The target was Spore-associated protein A from Micromonospora, or possibly one domain of it. Its site combined strands and loops rich in aromatic side chains, and the binder was an antibody Fv.

Target sequence: MIERACRGALTVAVLTTAGLAVAAPARAAQADITVTSASAVTVYQLQVNGTVTCTGSTGAAHLSVSATQVLPFSFGTASMDVPCANGPVAWEILIFSGFGWQSFHQVIVNAQMTDDVQGADSTSGNWWA

Starting Fv: VH: QVQLQESGPGLVKPSETLSLTCTVSGFLQEEDTLHWVRQAPGKGLEWLGVIFYDGFTVYNTPFTSRLTISVDTSKNQFSLKLSSVTAADTAVYYCAREEYRALAHWGQGTLVTVSS VL: EIVLTQSPDFQSVTPKEKVTITCRASQSVGSFLHWYQQKPDQSPKLLIKHASTLQSGIPSRFSGSGSGTDFTLTINSLEAEDAATYYCQQSYSGQQTFGQGTKLEIK

Predicted starting complex, target first:
Amino acid sequence: MIERACRGALTVAVLTTAGLAVAAPARAAQADITVTSASAVTVYQLQVNGTVTCTGSTGAAHLSVSATQVLPFSFGTASMDVPCANGPVAWEILIFSGFGWQSFHQVIVNAQMTDDVQGADSTSGNWWA
Amino acid sequence: QVQLQESGPGLVKPSETLSLTCTVSGFLQEEDTLHWVRQAPGKGLEWLGVIFYDGFTVYNTPFTSRLTISVDTSKNQFSLKLSSVTAADTAVYYCAREEYRALAHWGQGTLVTVSS
Amino acid sequence: EIVLTQSPDFQSVTPKEKVTITCRASQSVGSFLHWYQQKPDQSPKLLIKHASTLQSGIPSRFSGSGSGTDFTLTINSLEAEDAATYYCQQSYSGQQTFGQGTKLEIK
Repeated sequence: MIERACRGALTVAVLTTAGLAVAAPARAAQADITVTSASAVTVYQLQVNGTVTCTGSTGAAHLSVSATQVLPFSFGTASMDVPCANGPVAWEILIFSGFGWQSFHQVIVNAQMTDDVQGADSTSGNWWA
Repeated sequence: QVQLQESGPGLVKPSETLSLTCTVSGFLQEEDTLHWVRQAPGKGLEWLGVIFYDGFTVYNTPFTSRLTISVDTSKNQFSLKLSSVTAADTAVYYCAREEYRALAHWGQGTLVTVSS
Repeated sequence: EIVLTQSPDFQSVTPKEKVTITCRASQSVGSFLHWYQQKPDQSPKLLIKHASTLQSGIPSRFSGSGSGTDFTLTINSLEAEDAATYYCQQSYSGQQTFGQGTKLEIK
């Protein structure tokens, strides 16, 4: 199945499309990371889901993800490797915080990736934990 | 068992930078969080800041312009630098490791005297 | 900034008596309030975490209670080695704070 229209096509240097996006996009994010959800799954663990694309790499994407809640304060970080593929690869990471994660509060998530061919990307946003 | 040891010079001149290290036994891990706390002679405890394994910091607000806390994971060391010191910075300095929001492990402390 | 105000600042107490020390927060800190003991020339030692949980190795004569803004440390049947200064600390905000301390002496 194909992707990406979700990110708006992320916007591309040029977007010409007639409406049916999926094939047309000249597409190709070379290195791209998204976050799609974040939720507290236990008091001390936040599950963060997303995708990563590392086109042209044969190795792994190295992901680093951090999360913050302001009040009550909480912070945690985690990293993982995800094999590169031609197209988006879903990933899931658990972020531990000894401060705990508060459900029904915003969490700020920052995610970064690098690959073995100098590709890099980052994203951030807020989710309802 | 976690052990913490502060080290650094005991005497620092006014206007200079106070520099301390805290050595932690065992491996530093992604969950490790370390705090610096000081205590002026005869006074109470004053929280200075916290650092996370990845280098993220939160400082006590009055110190944000003078305080730097850092971590070197290759040496299992945390560092504190406090610039532009005055006699008011004379204190015993502690490092402490957090467990679930509480400061469960403390170093022995090191006295730093700021004097001409 | 969340200010923690302890009472009393100082108390002289006869051995075997019950001692109560209070800590009042300027705004709610939930249960993220901890108690420490510091004997002369020693590092602080964690006694009570999360308002009411006794730290491992701490004698059962120590207990904590409260939530929100009003917290209490209780020492039932005070011992001579309990002469120390006691501090509360909140970890609710990223700007963490200690109370001013309560010094206990034994008569």

Binder residues are marked VH or VL and numbered sequentially along each chain; unmarked residues belong to the target. Phe75, Thr77 and Phe96 lay on the strands of the site, while its loops included Val43, Tyr44, Leu71 to Phe73, Ser97 to Gly100, and Gln102. All structures and binding outcomes here are predictions, with no experimental measurements behind them.

## Design 1: VH F56V

In CDR-H2 of the starting Fv, VH Phe56 packed against Phe75. The edit F56V was predicted to be strongly unfavorable for binding. The complex could no longer be modelled reliably, so there were no new contacts to interpret. A short, branched valine probably could not cover the aromatic surface that the ring had reached. The starting Fv remained the working design.

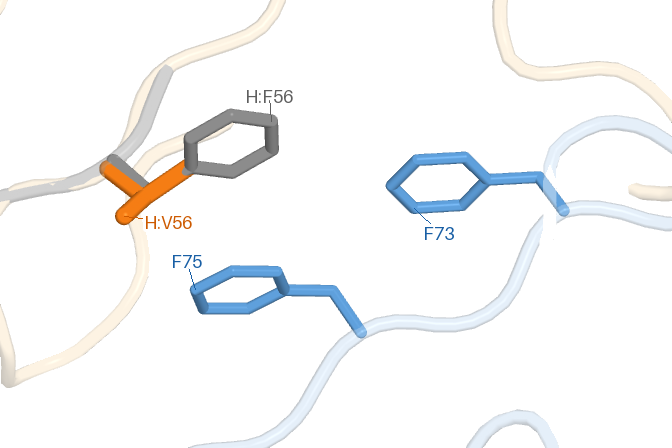
VH F56V overlaid on the earlier pose near Phe73 and Phe75, with the old side chain gray, the new one orange and target residues blue. Here and below, any dashes link polar atoms that lie close in one sampled model; some don't hold up in repeat predictions, and the text doesn't count them.

## Design 2: VH Y100S

VH Tyr100, in CDR-H3, rested against Tyr44 and Gly98. Once Y100S was introduced, the modelled interaction weakened. Serine formed a hydrogen bond to Tyr44, and nearby contacts shifted: VH Glu31 moved from Phe96 to Tyr44, VH Glu30 met Phe96, VH Thr33 met Gly98, and VH Asp54 left Phe75. The new contacts apparently did not make up for the missing ring, and the edit was dropped.

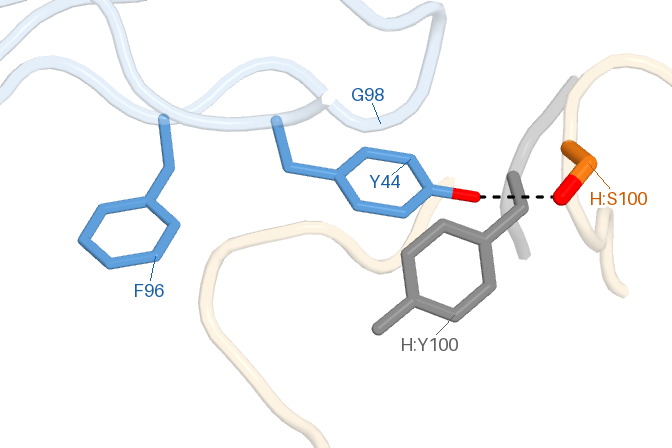
VH Y100S with target Tyr44, Phe96 and Gly98.

## Design 3: VH Y100E

The same VH Tyr100, lying against Tyr44 and Gly98, was changed to glutamate. Relative to the working design, Y100E seemed to disfavor complex formation in the prediction. Glutamate also hydrogen-bonded to Tyr44, and VH Asp54 again lost its packing with Phe75. Together with the serine result, this suggested that broad aromatic contact was worth more here than a polar link. Tyrosine stayed.

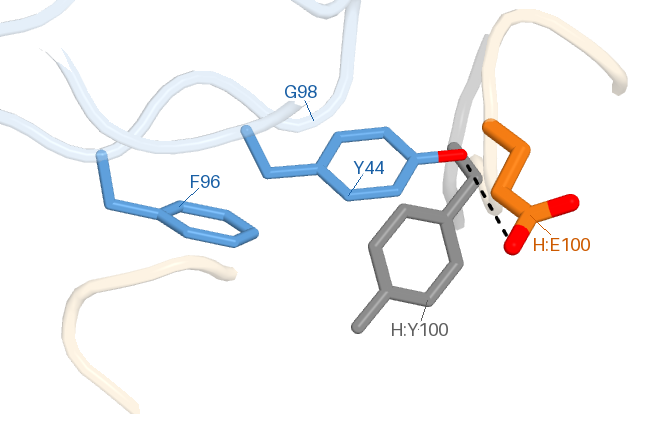
VH Y100E beside target Tyr44, Phe96 and Gly98.

## Design 4: VH R101D

VH Arg101, in CDR-H3, hydrogen-bonded to the backbone of Phe73 and Phe99 and also packed against Phe99. For R101D, the computed verdict was strongly unfavorable, and no dependable binding pose emerged. Arginine can donate hydrogen bonds to backbone carbonyls from the end of a long side chain. Aspartate, short and negatively charged, probably could neither bridge the two loops nor suit their carbonyl oxygens. The edit was discarded.

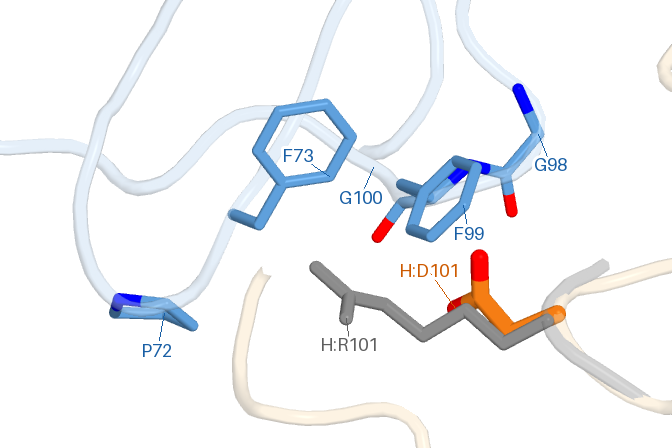
VH R101D overlaid on the earlier pose, with target Pro72, Phe73 and Gly98 to Gly100.

## Design 5: VH R101S

A small, neutral serine replaced VH Arg101, the link between Phe73 and Phe99. Per the model, R101S probably lowered affinity sharply. Again the Fv could not be placed with confidence. Since serine carries no charge, the aspartate result was unlikely to reflect repulsion alone; both edits removed arginine's reach and packing surface. The working design was unchanged.

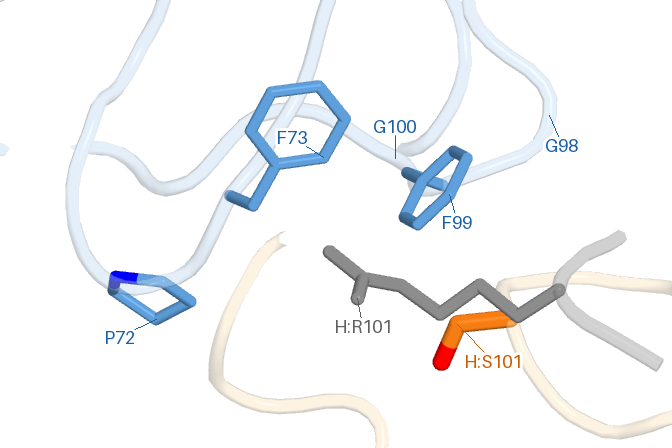
VH R101S with target Pro72, Phe73 and Gly98 to Gly100.

## Design 6: VH D54T

VH Asp54, in CDR-H2, touched the strand residues Phe75 and Thr77. The expectation from modelling was that D54T left binding about the same. Threonine kept the contact with Thr77 but not with Phe75, which suggested that neither the negative charge nor that particular contact mattered much. The edit was not carried forward.

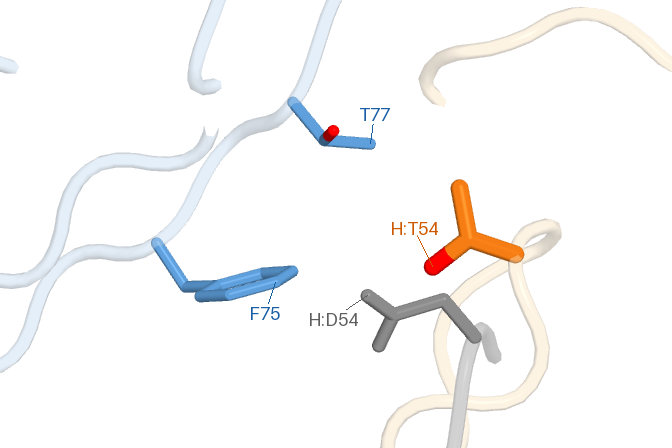
VH D54T next to target Phe75 and Thr77.

## Design 7: VH E98N

VH Glu98, in CDR-H3, lay against Phe99. E98N was predicted to be favorable for binding. Asparagine traded that contact for a hydrogen bond to the backbone of target Gly98. In CDR-H1, VH Glu30 gained Phe96, VH Glu31 switched from Phe96 to Tyr44, and VH Thr33 reached Gly98; elsewhere, VH Asp54 left Phe75.

The same shifts had accompanied VH Y100S, so they were unlikely to explain the gain alone. More plausibly, a neutral amide was easier to bury than a carboxylate and could pair with the loop backbone. This became the working design.

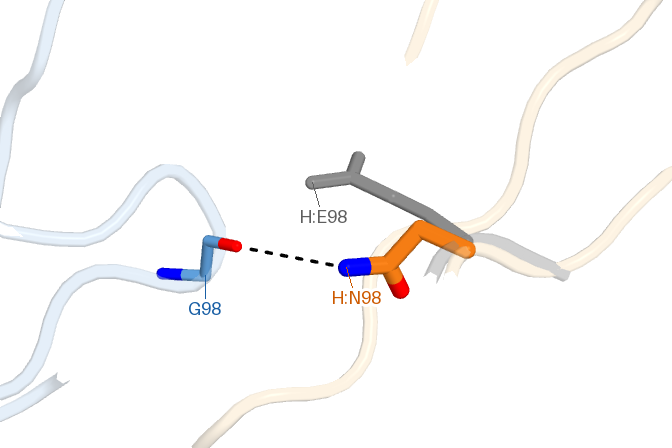
VH E98N near target Gly98, with the earlier binder overlaid on the variant's pose.

## Design 8: VH D54T

With VH Asn98 in place, VH Asp54 hydrogen-bonded to Thr77. Once D54T was introduced on this background, the computed interaction persisted essentially unaltered. Threonine packed against Thr77 in place of the hydrogen bond, so the two kinds of contact appeared roughly interchangeable. The working design kept aspartate.

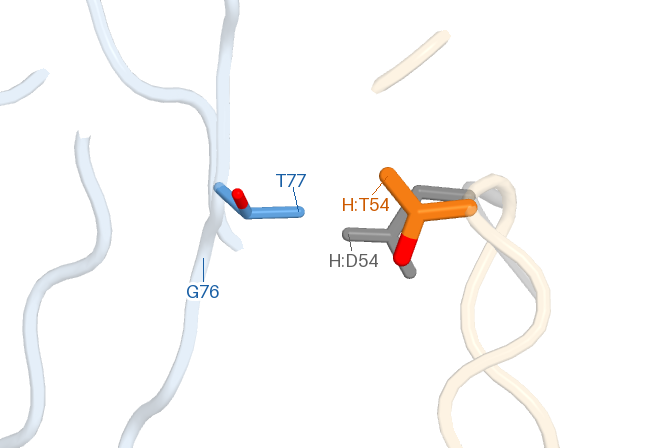
VH D54T with target Gly76 and Thr77.

## Design 9: VH R101F

VH Arg101 still bonded to the backbone of Phe73 and Phe99 and leaned on Phe99. Relative to the working design, R101F seemed to disfavor the modelled complex. Phenylalanine packed against Val43, Tyr44 and Phe99, and its backbone hydrogen-bonded to that of Gly98. VH Glu30 left Phe96 for a hydrogen bond to Ser79, VH Glu31 returned from Tyr44 to Phe96, and VH Thr33 lost Gly98.

The ring supplied bulk but no side-chain donors, so losing arginine's hydrogen bonds was the likely cost. The edit was set aside.

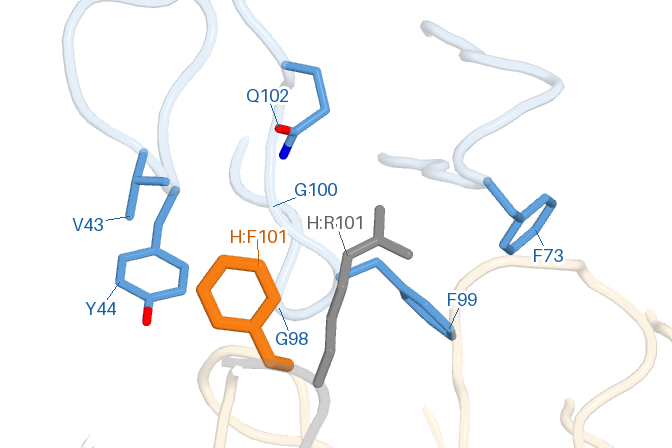
VH R101F among target Val43, Tyr44, Phe73, Gly98 and Phe99.

## Design 10: VL G94A

VL Gly94, in CDR-L3, only grazed Phe73. For G94A against this target, the prediction was favorable. Alanine packed against Phe73, its methyl group probably filling a small gap beside the ring. It may also have made the loop less flexible. The edit joined VH E98N in the working design.

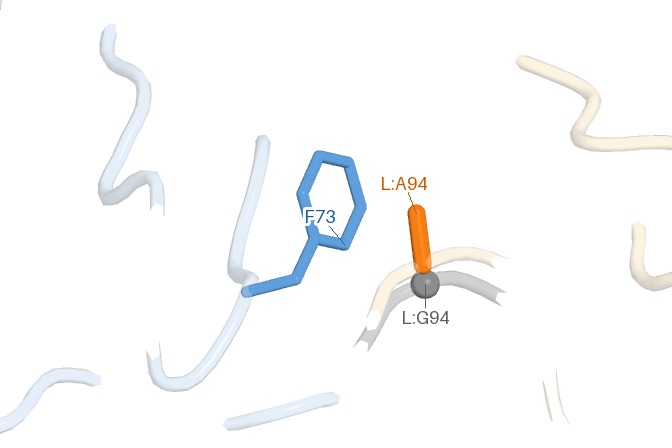
VL G94A beside target Phe73.

## Design 11: VH F56L

VH Phe56 now contacted both Phe73 and Phe75. Per the model, F56L probably lowered affinity. Leucine retained Phe75 but lost Phe73. As with valine earlier, hydrophobicity alone seemed insufficient, and a broad, flat ring probably fitted this aromatic patch better. Phenylalanine was retained.

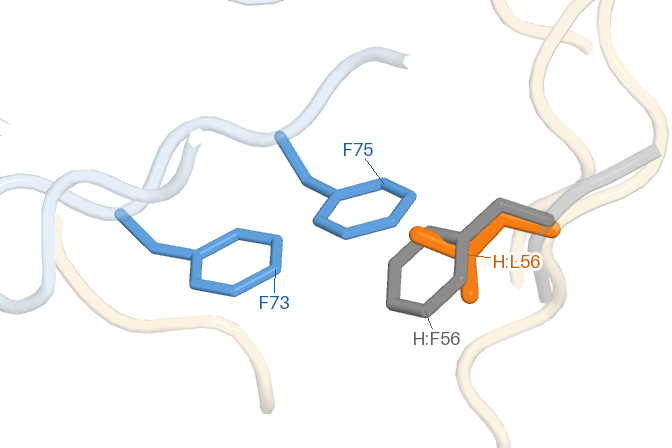
VH F56L with target Phe73 and Phe75.

## Design 12: VH D54N

VH Asp54 was by now hydrogen-bonded to both the backbone and the side chain of Thr77. The computed estimate was that D54N left binding largely unchanged. Asparagine simply rested against Thr77, and VH His35 lost contact with Phe99. The aspartate's hydrogen bonds again appeared to bring little net benefit, perhaps because water could satisfy the same groups. The edit was not adopted.

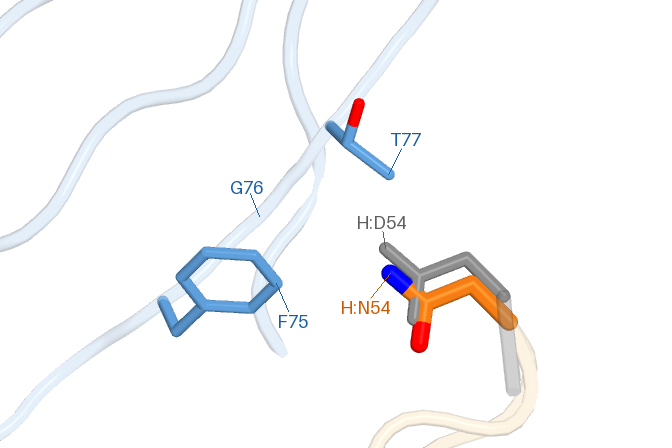
VH D54N alongside target Phe75, Gly76 and Thr77.

## Design 13: VH F52L

VH Phe52, in CDR-H2, packed against Phe73 and Phe99. F52L was predicted to be roughly neutral for binding. Leucine kept only Phe99, while VH Thr33 and VH His35 lost their contacts with that residue and VH Asp54 lost a hydrogen bond to Thr77. The contacts did not explain why these losses cost so little. The working design kept phenylalanine.

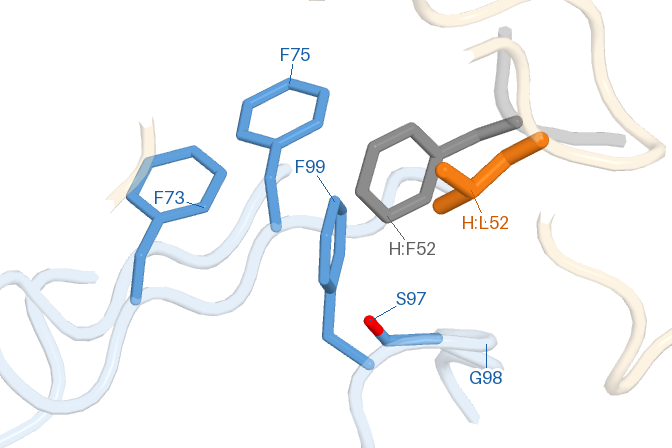
VH F52L with target Phe73, Phe75 and Ser97 to Phe99.

## Design 14: VL A94F

VL Ala94 sat against Phe73. Once A94F was introduced, the predicted interaction weakened. The new ring still touched Phe73 but gained no other partner. Since alanine had also outperformed glycine, the space probably suited a methyl group and accommodated a ring only awkwardly. Alanine stayed.

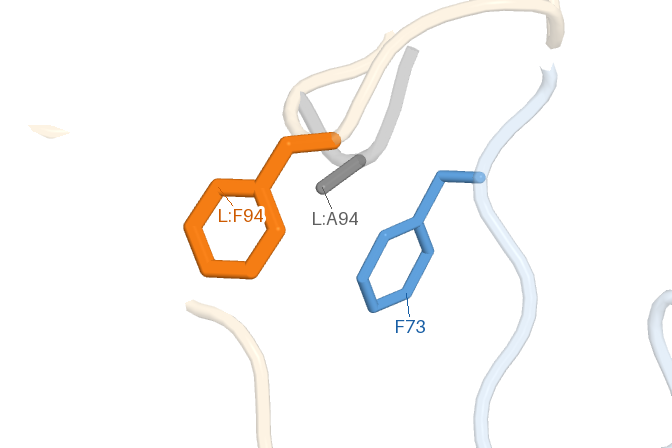
VL A94F next to target Phe73.

## Design 15: VH D54S

VH Asp54, hydrogen-bonded to the backbone and side chain of Thr77, was changed to serine. Relative to the working design, D54S seemed to favor complex formation in the model. Serine made only glancing contact with Thr77, so direct contacts did not explain the gain. Charge removal alone was also an unlikely cause, because threonine and asparagine had made little difference. Serine's smaller size may have let CDR-H2 settle more easily against the strand. The edit was kept.

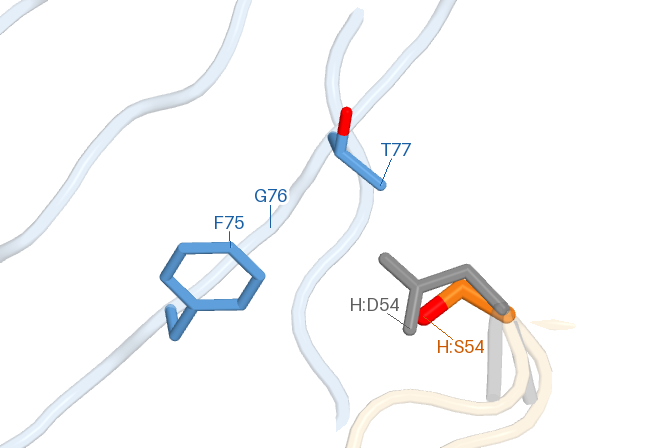
VH D54S near target Phe75, Gly76 and Thr77.

## The final design and the target's preferences

The best design overall combined VH E98N, VL G94A and VH D54S. It was predicted to bind far better than the starting Fv, and its interface was modelled with confidence.

Final Fv: VH: QVQLQESGPGLVKPSETLSLTCTVSGFLQEEDTLHWVRQAPGKGLEWLGVIFYSGFTVYNTPFTSRLTISVDTSKNQFSLKLSSVTAADTAVYYCARNEYRALAHWGQGTLVTVSS VL: EIVLTQSPDFQSVTPKEKVTITCRASQSVGSFLHWYQQKPDQSPKLLIKHASTLQSGIPSRFSGSGSGTDFTLTINSLEAEDAATYYCQQSYSAQQTFGQGTKLEIK

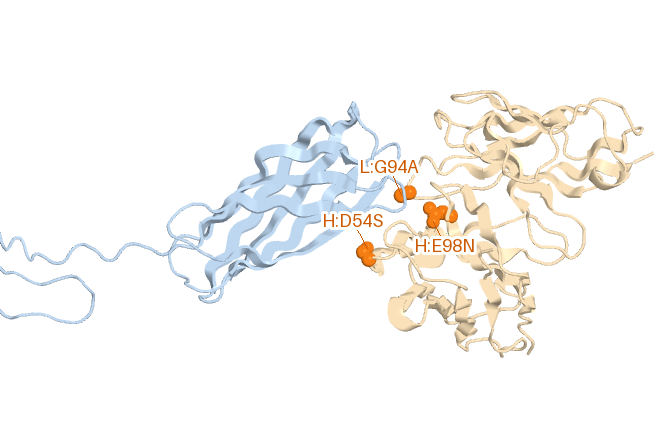
The whole final complex, with the target pale blue, the binder pale orange and the side chains changed from the start as orange spheres.

The predictions favored a binder that surrounded the target's aromatic residues while hydrogen-bonding to its loop backbone. In CDR-H3, that meant arginine at VH 101, bridging Phe73 and Phe99, and tyrosine at VH 100, which in the final complex packed against Val43, Tyr44 and Phe99 and hydrogen-bonded to Gln102. In CDR-H2, it meant an aromatic ring at VH 56 across Phe73 and Phe75, whereas VH 52 accepted either phenylalanine or leucine against Phe99.

Around these anchors, the predictions favored modest, uncharged side chains: alanine at VL 94, serine at VH 54 and asparagine at VH 98, although the asparagine's bond to Gly98 was not evident in the final complex. VL Phe32 and VL Tyr92 covered Pro72, with VL Tyr92 also touching Leu71 and pairing backbone to backbone with Phe73. Neither was edited, so their preferences remained untested, as did those of the contacts from CDR-H1, VH Val50 and VH Val58.

The changes to avoid, by these predictions, were replacing VH Arg101 with an acidic, small or aromatic residue, trading VH Tyr100 for a small polar or acidic one, putting valine or leucine at VH 56, and placing a bulky ring at VL 94. A new hydrogen bond did not by itself signal better predicted binding, particularly when it came at the expense of aromatic packing.